Designing a minibinder against a SHOCT domain-containing protein

The target is a SHOCT domain-containing protein from Qipengyuania sp., possibly just one domain of it.

Target sequence: MANENKHLASFRAERMLDGESIVVWTKAVRDDQGFEGAAVLTNQRVAFIRKGLTSTRFEAWPLAQITSVETQRGMLWFRMVLHISGDHMTLKTADKDFGQAFADQLQRLRHDAKPKKEAAGEMSAIEQLERLASLRDAGAISDSEFATKKAELLAKI

Starting binder: SAARYYRQYRRLRREGMSPDDAARRIFRRALRQGLDDELFAYLKAVGDDDARTFARGILRYVQRDFA

Here is the predicted structure of the unmutated complex.
Amino acid sequence: MANENKHLASFRAERMLDGESIVVWTKAVRDDQGFEGAAVLTNQRVAFIRKGLTSTRFEAWPLAQITSVETQRGMLWFRMVLHISGDHMTLKTADKDFGQAFADQLQRLRHDAKPKKEAAGEMSAIEQLERLASLRDAGAISDSEFATKKAELLAKI
Amino acid sequence: SAARYYRQYRRLRREGMSPDDAARRIFRRALRQGLDDELFAYLKAVGDDDARTFARGILRYVQRDFA
């Protein structure tokens, strides 16, 4: 009779998306909280889940949205800080070698999941408009397509 | 503060609580307040017999329940 960790079991039963597979998981504690749970790395997301007696706490971030991962090997914990725009999640793991391995896999998968963009950063809105105008001038898109795309681009700003 | 947690640990020990139970109880308080690393560092710095026993109990708890 096998006992699966209750947090991981809840993730498998209730939270997995179509086409999602678990790469690695670890017991983890969220910083400054009594949130003892599981960190789960999948081919699509990194997640934290805590199955309590009356409720489940769940947070997941698509790999492509994670802007940075910081790590620190401390006396008690391996600490990971995951950043997204305007937010962060801090995870502590007691098995420091497995925590490092989890973080390394997270970085590898995060890199593979990012949309193809130039490393120098995103083109500015003005550069994008200039490229769009060049396409119209070359006949690659119509004046109507240009107007539509221009409006869409300006609305995103 | 870390010193308060150490005093609480010693009180529980004087009342007859085992080292591991006292360590777990007090460390969980520190953990919920985000003072877990501060407490552990304090105990290593103090370094007397009770502080070492407390620190070992913390390590056993963390390795048992979180590893």

Every structure here, and every gain, loss or lack of change in affinity, was computed rather than measured.

Trial 1. The starting binder received D36->L/V62->Y. D36, in helix 3, had hydrogen-bonded to target W77 and formed a salt bridge with target K92, while V62, in helix 4, lay against target W77 and A94. The calculation strongly disfavored the pair, so the starting design remained the incumbent. No reliable complex emerged. Leucine cannot make aspartate's polar bonds, and tyrosine may be too bulky for valine's space, but either could have been responsible.

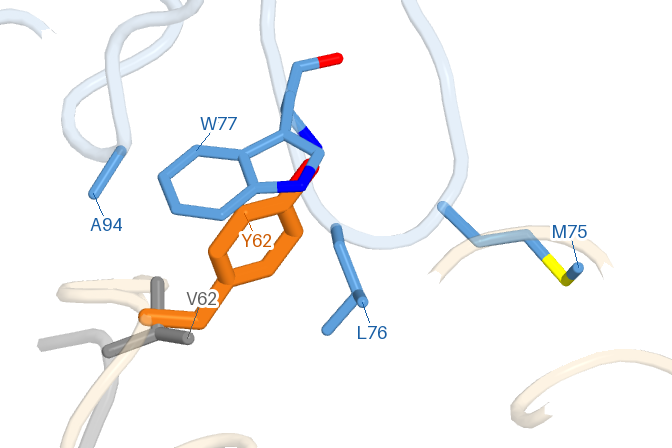
V62->Y near target M75, L76, W77 and A94, with the old side chain gray, the new one orange and target residues blue. Here and below, any dashes link polar atoms that lie close in one sampled model; the text counts only contacts that most of the models share.

Trial 2. D65->S/F66->P altered the end of helix 4. The backbone of D65 had hydrogen-bonded to target K27, and F66 had covered target V29, E36 and W77. Predicted affinity was essentially unchanged, and the incumbent stayed. S65 only grazed K27, P66 rested against it, and binder Q63 lost its hydrogen bond to the backbone of target A94. Binder R64, however, gained a backbone hydrogen bond to K27 and a salt bridge with E36, which may have offset the losses.

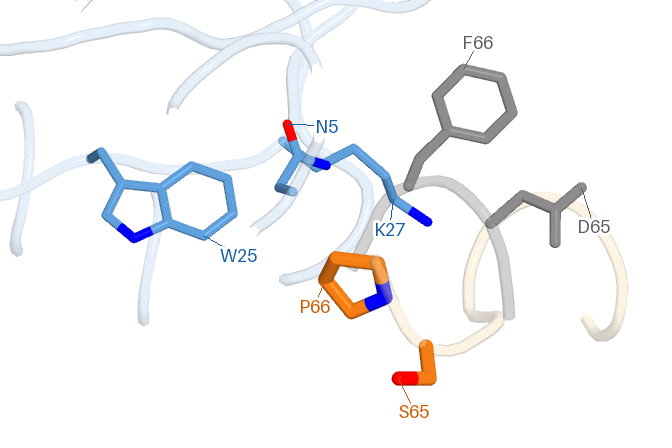
D65->S/F66->P beside target N5, W25 and K27.

Trial 3. G34->N changed a binder loop residue that had no lasting contact with the target. This single mutation was expected to reduce affinity sharply and was discarded. The binder could no longer be placed with confidence. Contacts do not explain this, but glycine allows unusually tight turns, and the loop may need one to position helix 3.

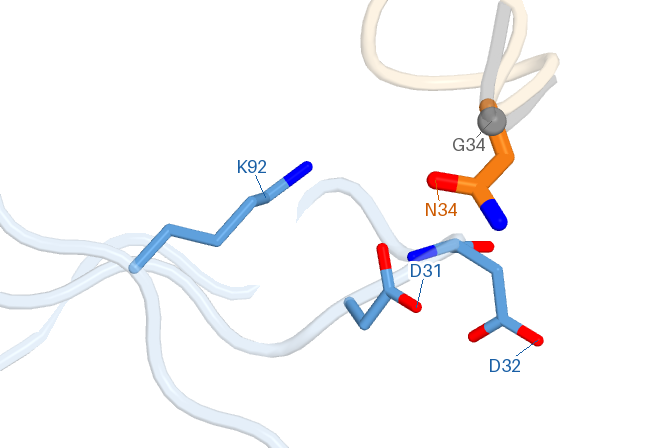
G34->N with target D31, D32 and K92.

Trial 4. The next variant was F27->Y/R28->E/F40->L/R64->H. In helix 2, F27 had leaned on target L76 and W77, and R28 had no steady partner. F40, in helix 3, had sat against target M75 and L76, and R64 had brushed target K27. The set was heavily disfavored by the calculation and dropped. With no dependable complex to inspect, the cause is uncertain, though altering both phenylalanines may have disturbed the nonpolar fit around L76.

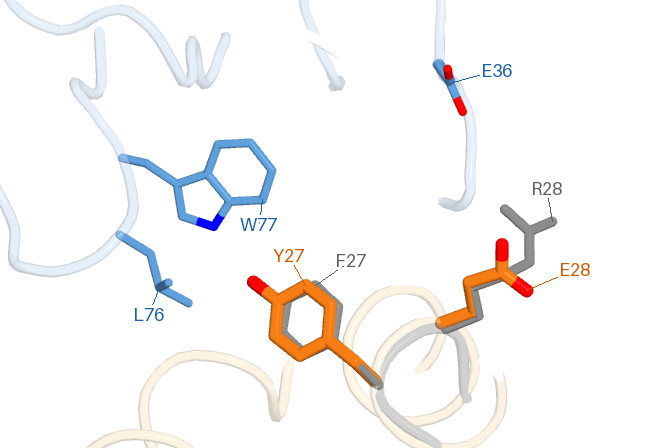
F27->Y/R28->E near target E36, L76 and W77.

Trial 5. G34->R/D65->E replaced the loop glycine, which had no steady target contact, and the aspartate whose backbone bonded to target K27. A large drop in affinity was predicted, leaving the incumbent in place. Again the binding position was unresolved. Trial 3 makes the loss of glycine the likelier cause, although E65 might also have been repelled by target E36.

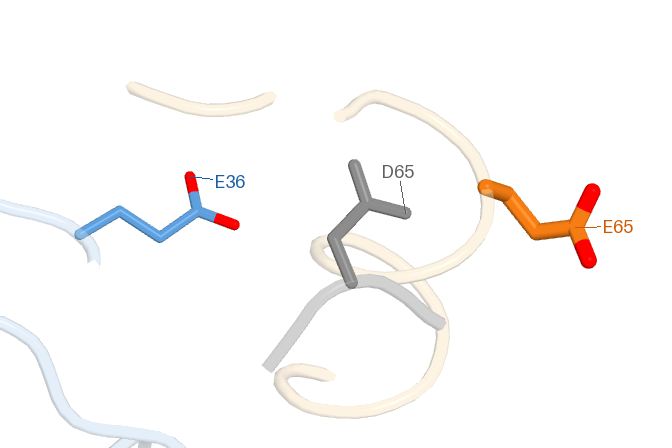
D65->E and target E36.

Trial 6. In D36->W/I58->L, the outgoing aspartate had bonded to target W77 and K92, and the isoleucine, in helix 4, had touched target L76. The calculation weighed heavily against this variant, which was set aside. It gave no trustworthy arrangement of the two chains. Like trial 1, it put a hydrophobic residue at binder position 36, suggesting that the small acidic side chain matters, though neither trial isolated it.

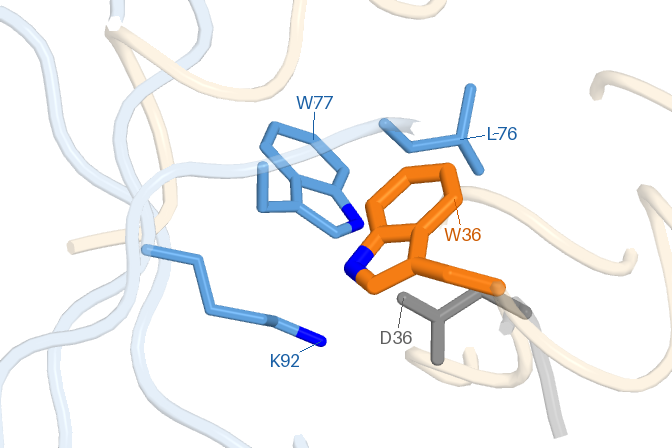
D36->W among target L76, W77 and K92.

Trial 7. D65->R reversed the charge of the binder residue whose backbone bonded to target K27. The computed effect on affinity was neutral, so it was not kept. R65 formed a salt bridge with target E36 in place of the K27 bond, and binder F27 lost contact with target W77. The new charge pair apparently gave about as much as was lost.

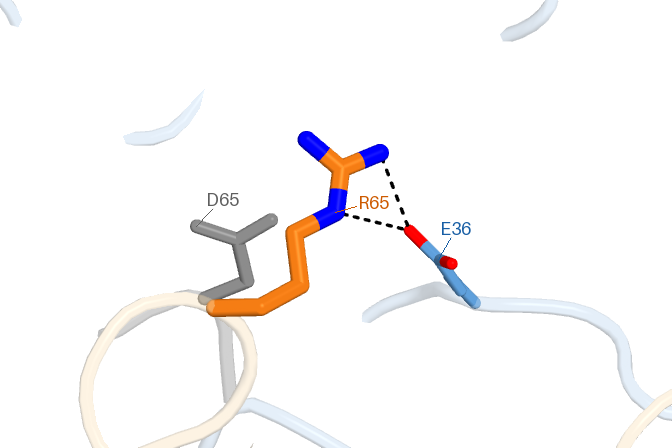
D65->R with target E36.

Trial 8. F40->I/L59->I changed the ring that lay on target M75 and L76, plus a helix 4 leucine that just reached L76. The calculation showed no real preference, and the incumbent stood. Both isoleucines kept their predecessors' partners. This suggests that the M75 and L76 loop accepts a nonpolar neighbor without requiring an aromatic one.

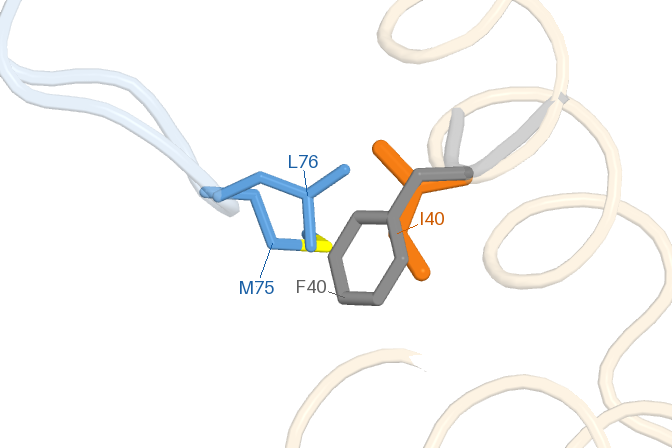
F40->I against target M75 and L76.

Trial 9. V62->M/D65->R replaced the valine on target W77 and A94 and the aspartate bonded to target K27. Together they were expected to enhance affinity, and the variant became the incumbent. M62 reached target L76 as well as W77 and A94, and R65 paired with target E36. Elsewhere, binder F27 left W77, I58 loosened from L76, and Q63 lost its bond to A94. Since D65->R alone had been neutral, the gain probably came from the long, flexible methionine filling this nonpolar patch, perhaps helped by the arginine.

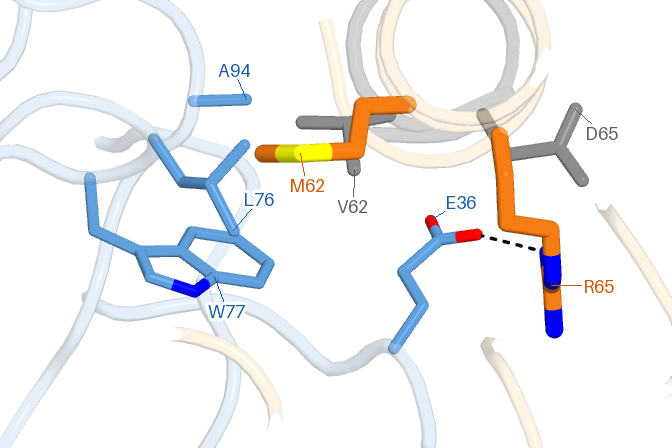
V62->M/D65->R with target E36, L76, W77 and A94.

Trial 10. A67->M lengthened the binder's last residue, whose backbone had hydrogen-bonded to target K27 in the incumbent. The calculation favored the mutation, and it was carried forward. M67 settled against target A94 and D95. Its longer side chain likely covered loop surface that alanine could not reach.

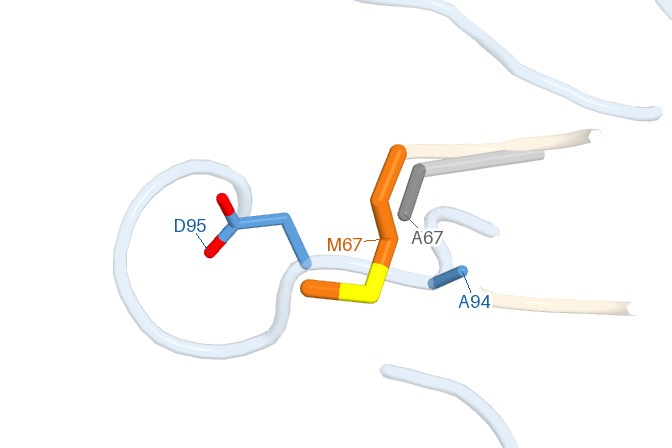
A67->M beside target A94 and D95.

Trial 11. Q8->E/L35->E/L59->E/Q63->R spanned helices 1, 3 and 4. Of the old residues, only L59 had touched the target, and then just the edge of L76. Affinity was expected to rise, and all four mutations joined the incumbent. None of the new residues made a steady target contact, and binder L31 lost one with target G34. The contacts therefore leave the gain unexplained, though the added charges may have suited exposed positions.

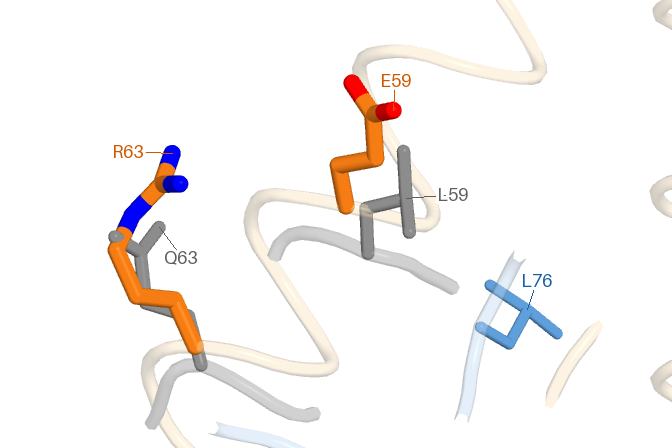
L59->E/Q63->R near target L76.

Trial 12. F40->P/R65->D removed the ring on target M75 and L76 and the arginine that now held both target K27, through its backbone, and E36, by a salt bridge. Predicted affinity fell steeply, and the pair was rejected. P40 still met M75 and L76, and binder L31 regained target G34, but D65 scarcely reached E36. Proline probably strained helix 3, while aspartate replaced an attractive charge with a repulsive one. Their shares cannot be separated.

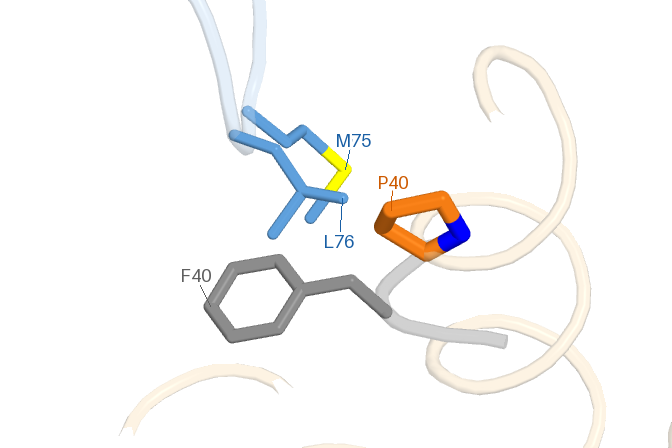
F40->P with target M75 and L76.

Trial 13. F40->R/R65->M changed the same residues, with F40 again starting on target M75 and L76, and R65 on target K27 and E36. This combination was strongly disfavored by the calculation and went no further. No convincing complex was found. Plausibly, a charge was unwelcome against the nonpolar loop, and methionine could not pair with E36.

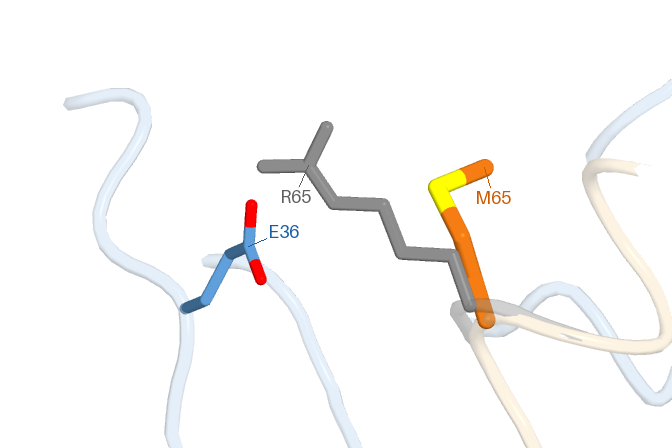
R65->M near target E36.

Trial 14. R24->E/F27->M lay in helix 2, where R24 had no steady target contact and F27 now rested only on target L76. The prediction was for enhanced affinity, making this the new incumbent. E24 stayed clear of the target, and M27 only skimmed L76. Added contact cannot explain the gain, which might reflect better packing or charge balance within the binder.

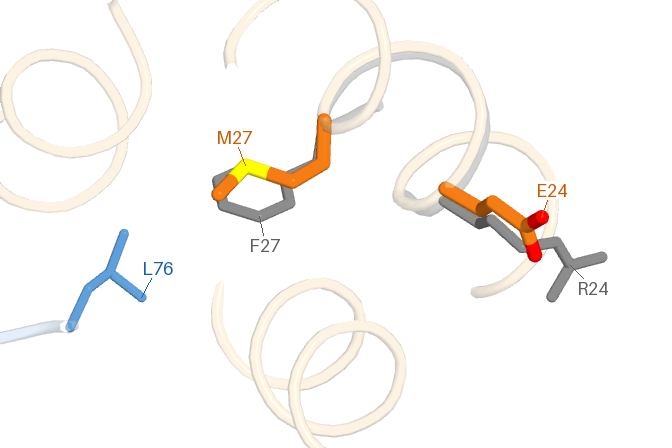
R24->E/F27->M beside target L76.

Trial 15. D37->N/F40->I/A41->M/I58->M fell mostly in helix 3. D37 had formed a salt bridge with target R79, F40 had covered target M75 and L76, and A41 and I58 had lightly touched M75 and L76, respectively. The set was expected to reduce affinity greatly and was not adopted. N37 lost R79 and merely brushed L76 and target W77, M41 had no steady partner, and binder R65 lost target E36. I40 and M58 kept the old contacts. Because isoleucine at 40 had been tolerated in trial 8, the lost salt bridges are the leading suspects.

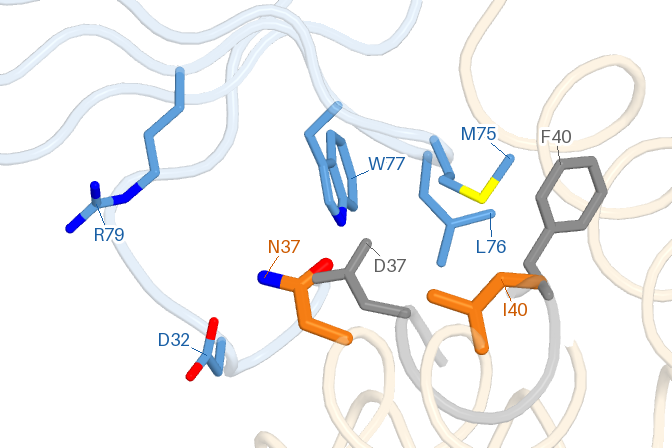
F40->I/D37->N with target D32, M75, L76, W77 and R79.

Trial 16. M27->Q/M67->S replaced two methionines. M27 had grazed target L76, while M67 had lain on target A94 and D95 and bonded to target K27 through its backbone. The calculation disfavored the pair by a wide margin, so the incumbent was retained. Q27 still grazed L76 and binder D36 gained contact there, but S67 kept only the K27 bond. Losing the cover over A94 and D95 probably hurt, consistent with trial 10, though the polar Q27 may have contributed.

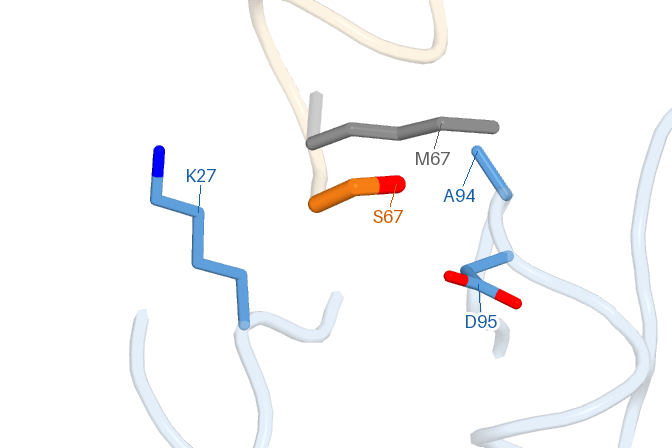
M67->S with target K27, A94 and D95.

The best design was the incumbent from trial 14, carrying Q8->E/R24->E/F27->M/L35->E/L59->E/V62->M/Q63->R/D65->R/A67->M. It was expected to bind far more strongly than the starting design, and its interface was predicted with confidence.

Final binder: SAARYYREYRRLRREGMSPDDAAERIMRRALRQGEDDELFAYLKAVGDDDARTFARGIERYMRRRFM

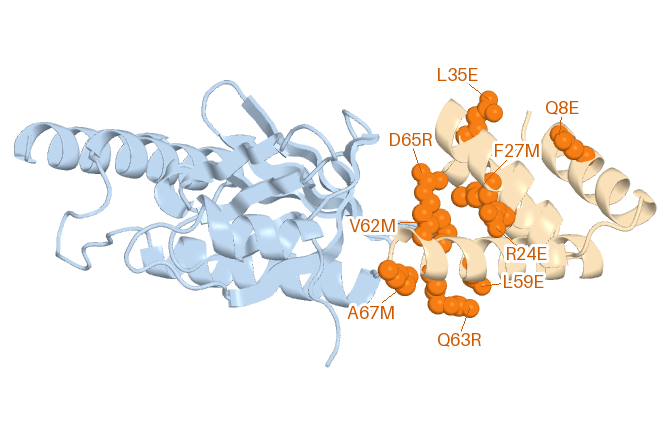
The whole final complex, with the target pale blue, the binder pale orange and side chains that differ from the start as orange spheres.

For this target, the predictions favor nonpolar side chains from binder helices 3 and 4 around target M75, L76 and W77. Binder position 40 suits phenylalanine, or perhaps isoleucine, against M75 and L76, with binder K44 also resting on M75. Position 62 suits a flexible methionine across L76 and W77. Binder F66 covers target V29, E36, W77 and A94, although proline was tolerated there alongside S65 in the starting design. Methionine at 67 extends the interface to target A94 and D95 while its backbone bonds to target K27.

Around that patch, the predictions favor polar partners: binder D36 for target W77, binder D37 for target R79, and binder R65 for target E36, though that arginine was neutral alone. They argue against replacing binder G34. On weaker evidence from combined mutations, they also discourage hydrophobic residues at binder position 36, loss of the charge at 37, proline or arginine at 40, tyrosine at 62 and a short polar residue at 67.